A nanobody against ribosomal protein uL23

The starting design was a nanobody set against the large ribosomal subunit protein uL23 from Thermoprotei. Residues are numbered sequentially along each chain, not by an antibody scheme.

Target: MSVIRRFVLTEKALMLAEKENKITIIVDRSATKGVIKEQVEKLYGVKVEKVNTLITSRGEKKAIVKLAKENNAFDLLSRLGLL

Starting design: DVQLVESGGGLVQAGGSLRLSCAASGFTFSNYMMYWGRQAPGKGREWVSGISRSGGGKAYASSVKGRFTISRDNAKNTLYLQMNNLKPEDTALYYCVKVEPGPDGEYVIGSVKRYWGQGTQVTVSS

Predicted structure:
């Protein structure tokens, strides 16, 4: 069962993808940074450099996931059909 | 009804420039991020460049970065792509895209709706 629920493609999220090579996702509230890293790497075929999480005002967990330099966040989003 | 009408394509020699336009109607243009895509003969669609609703955030595919500039004029409901230093591999049908966001800009993979223009042909001779 994946802890990844959906992608966030707001203006801020797109700027993070372009400027910092980061994707922004909503995950299960119980998901740990390690589980998020593992699942992003497995499901999308990328390497993850780091994960930051926060709880949104709606009580959901948001993860900002920095990809390793050999992966491009916009290329990933395009491959997933999100762009 | 959403309508996207691209123009400005044509035949150009390698190294040349073109400016594409996309006239948008049937929706509140300034409420949506927009992007340009292209499709070369015998190949799948390729995302080229995207722009935030305000025009302040811009992103480019690595194959065009430094050569192409996306912009928009929200008062004229028009999206632009300035293409410089064109190469034969840039030959494609170019089309603008309106992406239908979910609430708060959130998307489930596989559920994103897109509206496409008819496209404008760009042909770059060697």
């Amino acid at each position: 069962m994946s802890v990844i629920r959906r992608f966030v493609l707001t203006e801020k999220a797109l700027m993070l993808a372009e400027k910092e090579n980061k994707i922004t996702i909503i995950v299960d509230r119980s998901a740990t940074k390690g589980v998020i890293k593992e699942q992003v790497e497995k499901l999308y075929g990328v390497k993850v450099e780091k994960v930051n999480t926060l709880i949104t005002s709606r009580g959901e967990k948001k993860a900002i996931v920095k990809l390793a330099k050999e992966n491009n966040a916009f290329d990933l989003l395009s491959r997933l059909g999100l762009l | 009804d959403v309508q996207l009408v691209e123009s400005g394509g044509g035949l150009v020699q390698a190294g040349g420039s073109l400016r594409l336009s996309c006239a948008a109607s049937g929706f509140t243009f300034s409420n949506y991020m927009m992007y340009w895509g292209r499709q070369a003969p015998g190949k799948g669609r390729e995302w080229v460049s995207g722009i935030s609703r305000s025009g302040g955030g811009k992103a480019y595919a690595s194959s065009v970065k430094g050569r192409f500039t996306i912009s928009r004029d929200n008062a004229k409901n028009t999206l632009y792509l300035q293409m410089n230093n064109l190469k034969p591999e840039d030959t494609a049908l170019y089309y603008c895209v309106k992406v239908e966001p979910g609430p708060d800009g959130e998307y489930v993979i596989g559920s994103v709706k897109r509206y496409w223009g008819q496209g404008t042909q760009v042909t770059v001779s060697s």

The binder's CDR3 loop formed backbone hydrogen bonds with target Phe7 and Leu9, offered acidic side chains to target Arg6 and Arg58, and rested Ile109 against target Phe7, Tyr44 and Leu82. CDR1 and CDR2 met the target helix bearing Glu11 and Leu14, while binder Tyr35, Trp47 and Arg114 gathered around the target's terminal Leu83. All structures and effects described here were computed, and none was measured experimentally.

Glycine in place of Ser52, in CDR2, left predicted binding about the same. Serine had packed against target Glu11, which glycine only grazed, suggesting that this small contact contributed little. The starting design remained the parent.

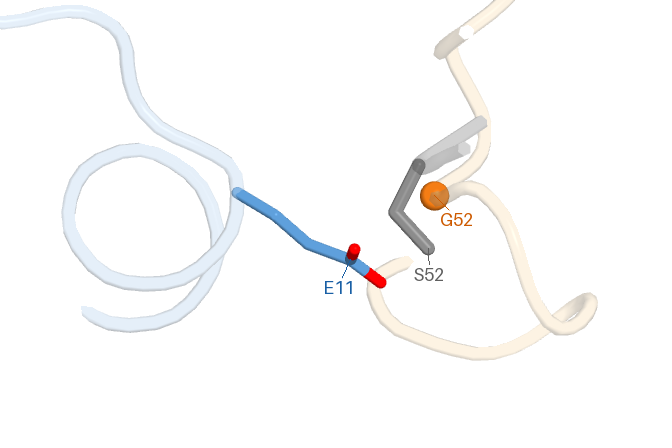
Glycine (orange) replaces binder Ser52 (gray) beside target Glu11 (blue). These views use one predicted model apiece and draw its polar contacts as dashes; the description keeps to bonds found in a majority of the models.

Arginine in place of Ser52 also made no appreciable difference to predicted binding and was not kept. The longer side chain reached target Met15 as well as Glu11, but formed no salt bridge despite its complementary charge.

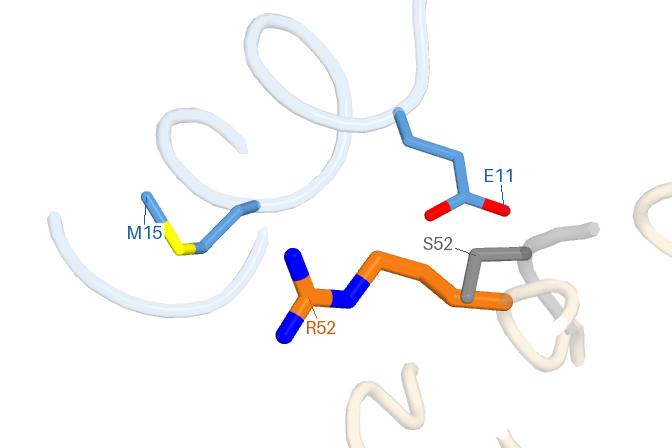
Arginine replaces binder Ser52 near target Glu11 and Met15.

A mutant with phenylalanine in place of Met33, aspartate in place of Val108 and arginine in place of Ile109 was predicted to impair binding severely. It could not be placed reliably on the target. In the parent, Met33 had leaned on target Leu14, Val108 had skimmed target Arg5 and Arg6, and Ile109 had occupied a hydrophobic patch. A charge in that patch was a plausible cause, though not an isolated one.

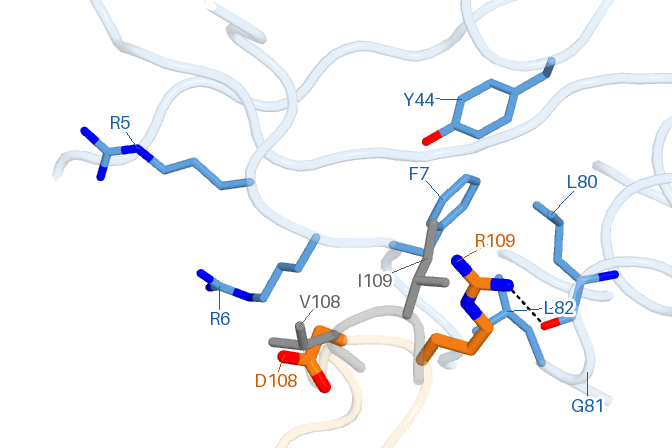
Arginine and aspartate replace binder Ile109 and Val108 near target Arg6, Phe7, Tyr44 and Leu82.

Threonine in place of Ser52 was predicted to improve binding, and this mutant became the parent. Both residues packed against target Glu11. The added methyl group may have fitted the helix surface more closely, but the contacts gave no clear explanation.

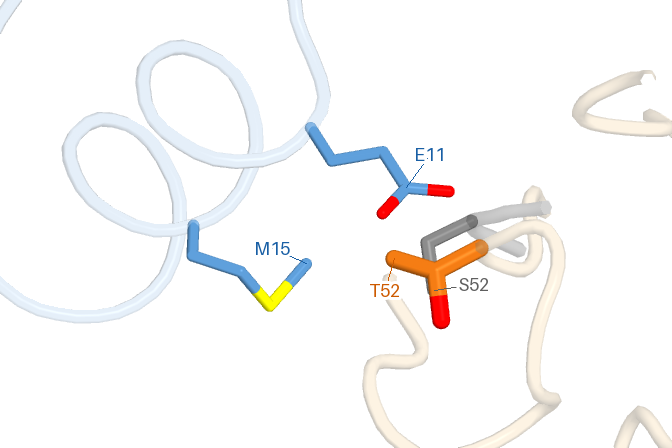
Threonine replaces binder Ser52 beside target Glu11 and Met15.

With glutamine in place of Gly57, also in CDR2, predicted binding was impaired. Glycine had scarcely reached target Met15, whereas glutamine lay against both Met15 and Lys19. The added contact did not account for the loss; perhaps the loop needed glycine's backbone freedom.

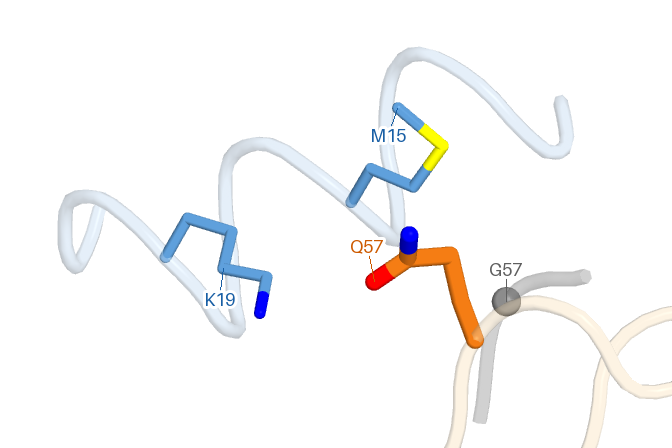
Glutamine replaces binder Gly57 near target Met15 and Lys19.

Asparagine in place of Tyr35, glutamate in place of Gly105 and tyrosine in place of Arg114 were together predicted to impair binding. Asn35 gave up most of the packing against target Leu83. Glu105 made a backbone hydrogen bond with target Leu9, and Tyr114 retained the bonds to target Gly81 and Leu83. Among shifts elsewhere, binder Thr52 gained a hydrogen bond to target Glu11, but binder Lys65 lost its salt bridge with target Glu18. No single substitution could be blamed.

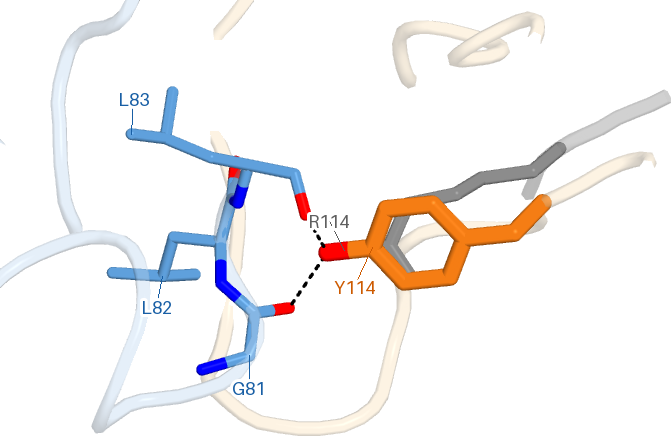
Tyrosine replaces binder Arg114 beside target Gly81, Leu82 and Leu83.

Glutamate in place of Arg53, in CDR2, was predicted to impair binding. Arginine had engaged target Glu11 through a salt bridge, packing and a backbone hydrogen bond. The substitution instead brought two negative charges together, a likely repulsion that a new hydrogen bond from binder Ser54 apparently did not offset.

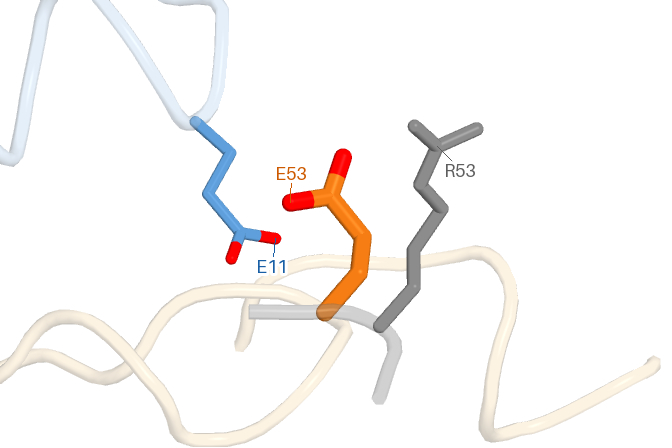
Glutamate replaces binder Arg53 beside target Glu11.

Asparagine in place of Arg53 likewise impaired predicted binding. The short, neutral side chain hardly reached target Glu11, and binder Ala59 and Lys65 lost their contacts with target Glu18. Avoiding repulsion thus seemed insufficient: arginine's reach and charge probably contributed in their own right.

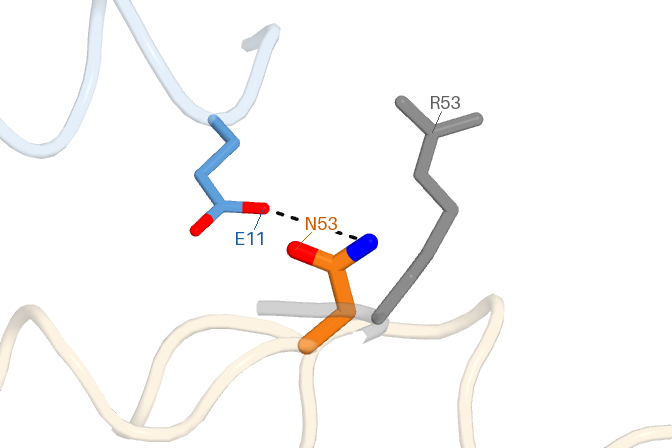
Asparagine replaces binder Arg53 beside target Glu11.

The combination of serine in place of Thr52, phenylalanine in place of Tyr107 and leucine in place of Val112 was predicted to impair binding. In CDR3, residue 107 exchanged its backbone hydrogen bond with target Phe7 for one to Arg6, and residue 112 moved from target Leu82 to Leu9. Ser52 still met target Glu11, but undoing the earlier gain could have explained part of the loss.

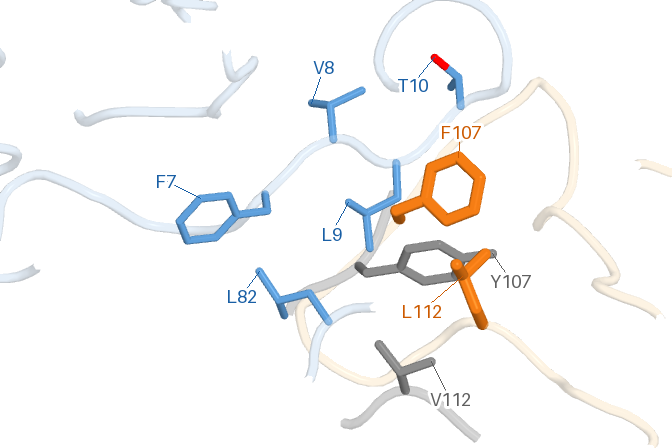
Phenylalanine and leucine replace binder Tyr107 and Val112 near target Phe7, Leu9 and Leu82.

Phenylalanine in place of Tyr35, in CDR1, was essentially neutral for predicted binding, and the parent stood. Either ring packed against target Leu83, so the hydroxyl group appeared dispensable.

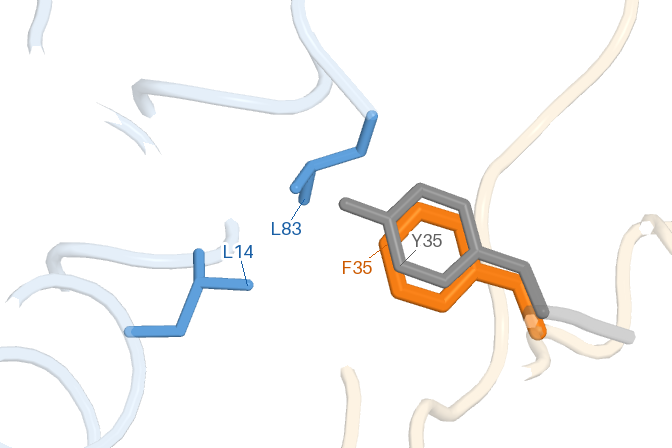
Phenylalanine replaces binder Tyr35 near target Leu14 and Leu83.

With leucine in place of Tyr107, predicted binding was again little changed, and tyrosine was retained. Leucine preserved the backbone bond with target Phe7 and the packing against Leu9, and also reached Leu82. An aromatic ring seemed unnecessary here.

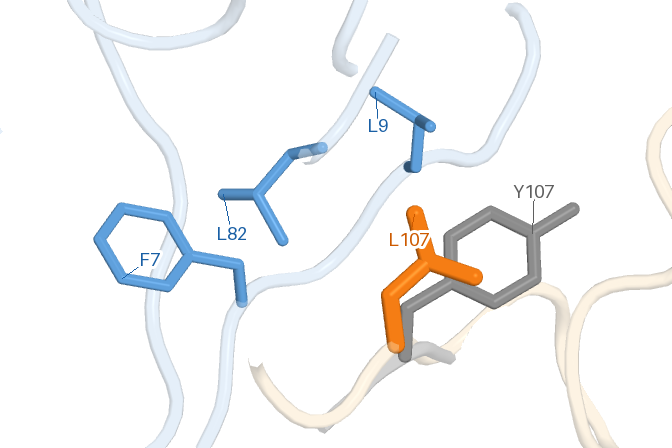
Leucine replaces binder Tyr107 near target Phe7, Leu9 and Leu82.

Tyrosine in place of Ser54 was predicted to impair binding. Neither residue made a persistent contact with the target, so the contacts left this result unexplained. An indirect effect on the shape of CDR2 was possible.

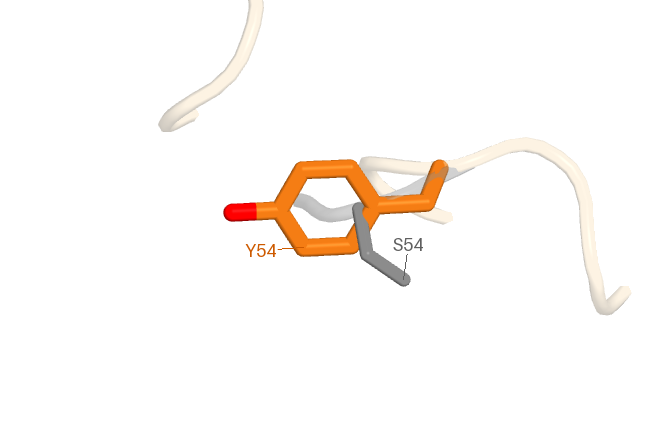
Tyrosine replaces binder Ser54, with no target residue near enough to be drawn.

Methionine in place of Pro101, tyrosine in place of Asp104 and glutamine in place of Tyr107 were jointly predicted to improve binding, and all three CDR3 substitutions passed into the new parent. Met101 packed against target Leu9, where proline had made no lasting contact. Tyr104 traded a salt bridge with target Arg58 for packing against it, while Gln107 kept the contacts with target Phe7 and Leu9. Binder Ile109 also gained target Leu80. This mutant alone could not apportion the credit.

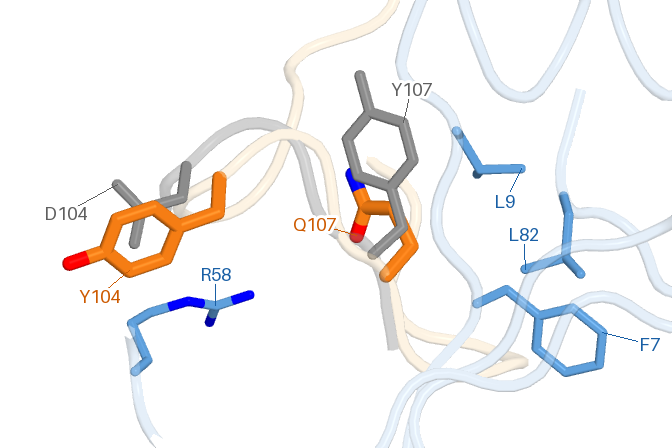
Glutamine and tyrosine replace binder Tyr107 and Asp104 near target Phe7, Leu9, Arg58 and Leu82.

Restoring aspartate in place of Tyr104 impaired predicted binding. The salt bridge with target Arg58 returned at the expense of the packing, and this single reversal showed that tyrosine contributed to the parent's advantage. An aromatic ring can lie against arginine's flat, charged group without the cost of stripping water from a carboxylate, which may explain the preference.

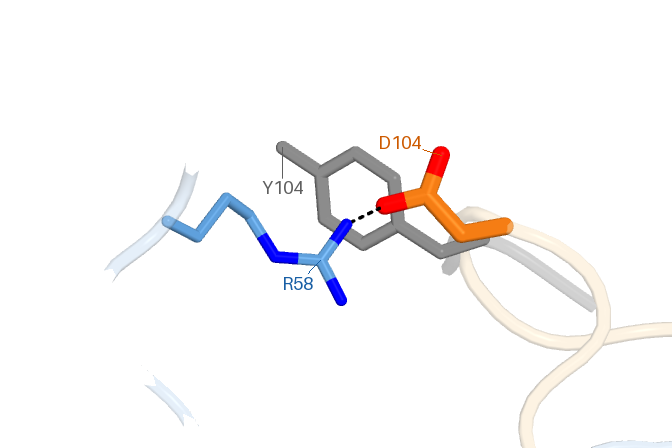
Aspartate replaces binder Tyr104 beside target Arg58.

Lysine in place of Thr52, arginine in place of Ile109 and isoleucine in place of Arg114 were predicted to impair binding greatly. No dependable arrangement of the complex emerged. The original residues had met, respectively, the target's Glu11 and Met15, its hydrophobic patch around Phe7, and its terminal backbone. Arg109 was shared with the earlier severely impaired mutant, which strengthened the suspicion against it without proving it responsible.

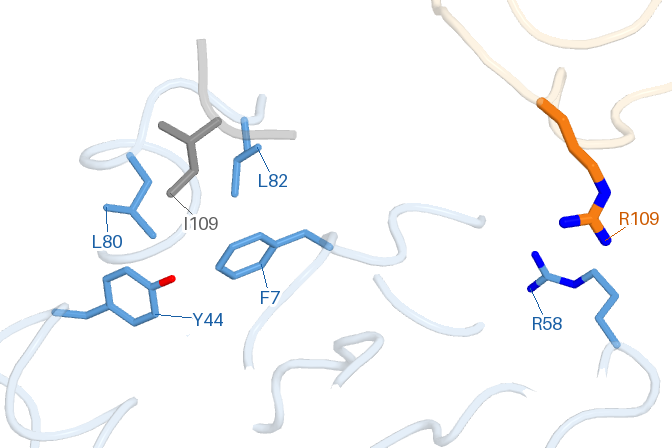
Arginine replaces binder Ile109, overlaid on the parent's pose, near target Phe7, Tyr44, Leu80 and Leu82.

Leucine in place of Glu106, in CDR3, was predicted to impair binding. Although close to the like charge of target Glu60, glutamate had formed salt bridges with target Arg6 and Arg58 and packed against Val8 and Ile26. Leucine found no stable partner. Binder Gly105 also lost its backbone bond and Ile109 some packing, suggesting that glutamate anchored the surrounding loop.

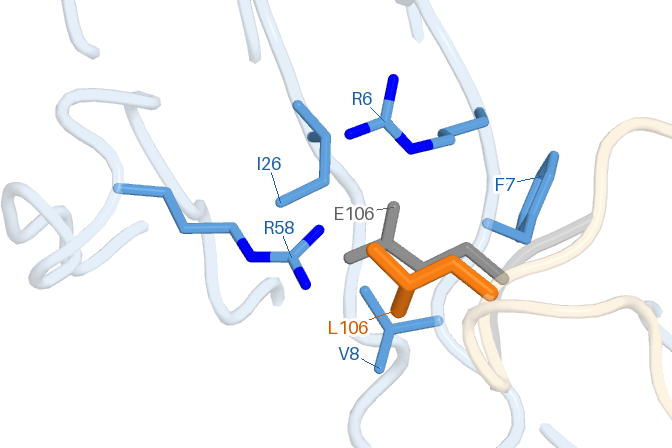
Leucine replaces binder Glu106 near target Arg6, Val8, Ile26 and Arg58.

A mutant carrying phenylalanine in place of Tyr35, asparagine in place of Gly57 and alanine in place of Val108 showed impaired predicted binding. Phe35 still lay against target Leu83, Asn57 only brushed target Met15 and Lys19, and Ala108 lost valine's close packing with target Arg6. Since Phe35 had been neutral in an earlier parent, the other two were the likelier causes.

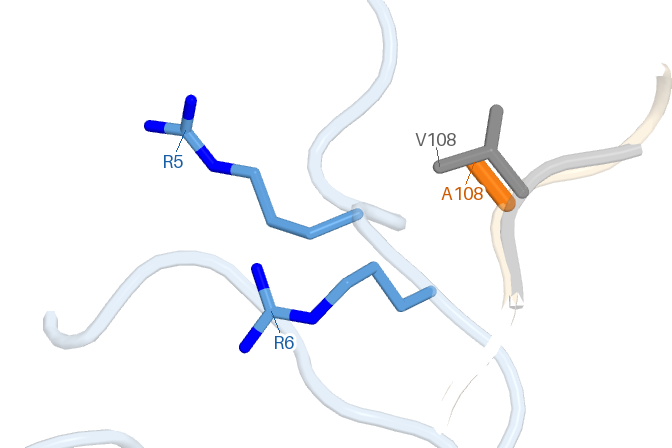
Alanine replaces binder Val108 beside target Arg5 and Arg6.

Methionine in place of Tyr104 was predicted to impair binding. It made only glancing contact with target Arg58, while binder Gly105 lost its bond with target Leu9 and binder Glu106 its salt bridge with target Arg6. A flexible hydrophobic chain was apparently no substitute for the ring.

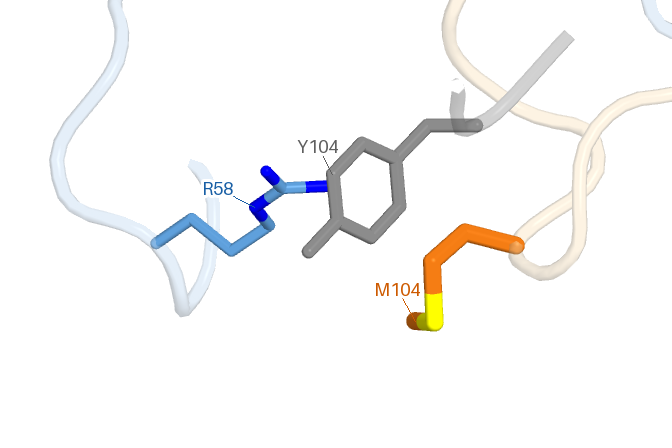
Methionine replaces binder Tyr104 beside target Arg58.

Histidine in place of Arg114, in CDR3, was predicted to improve binding and was kept. Arginine had hydrogen-bonded to the backbone of target Gly81 and Leu83, whereas histidine merely grazed Leu83. The contacts did not explain the gain, though it implied that those bonds were dispensable.

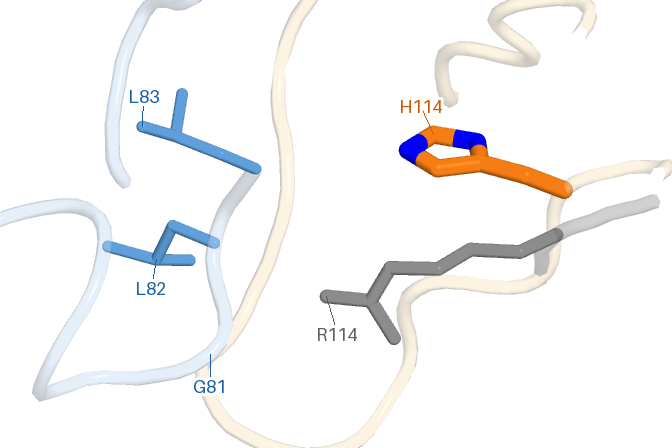
Histidine replaces binder Arg114 near target Gly81, Leu82 and Leu83.

This mutant was the best design overall, carrying Thr52, Met101, Tyr104, Gln107 and His114. Its interface was modelled with confidence, and it was predicted to bind far better than the starting design.

Final design: DVQLVESGGGLVQAGGSLRLSCAASGFTFSNYMMYWGRQAPGKGREWVSGITRSGGGKAYASSVKGRFTISRDNAKNTLYLQMNNLKPEDTALYYCVKVEMGPYGEQVIGSVKHYWGQGTQVTVSS

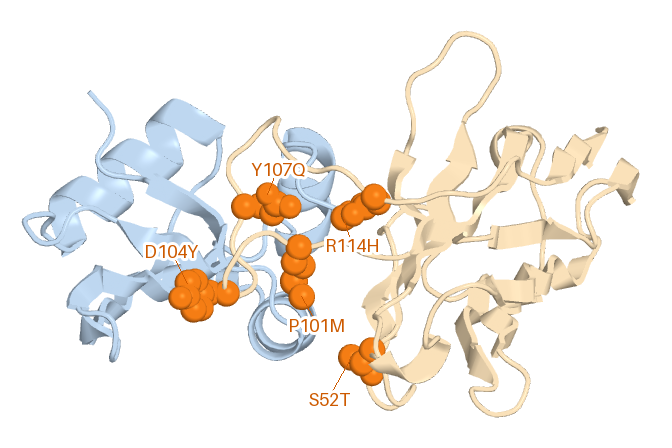
The final complex shows the target in pale blue and the binder in pale orange, with substituted side chains as orange spheres.

The predictions favored a binder whose CDR3 paired with the backbone of target Phe7 and Leu9, with glutamate at position 106 to bridge target Arg6 and Arg58, and tyrosine at 104 to lie against Arg58. Hydrophobic side chains at binder positions 101, 108, 109 and 112 accompanied the best result, although none was tested alone. At the target helix, the preference was for binder Arg53 opposite target Glu11, with Thr52 beside it. Either tyrosine or phenylalanine served at binder position 35 against target Leu83, position 107 tolerated varied side chains where its backbone bond to target Phe7 survived, and histidine surpassed arginine at 114. The predictions argued against removing the binder's charges at 53 or 106, adding bulk at 54 or 57 and, less certainly, placing a charge at 109 in the target's hydrophobic patch.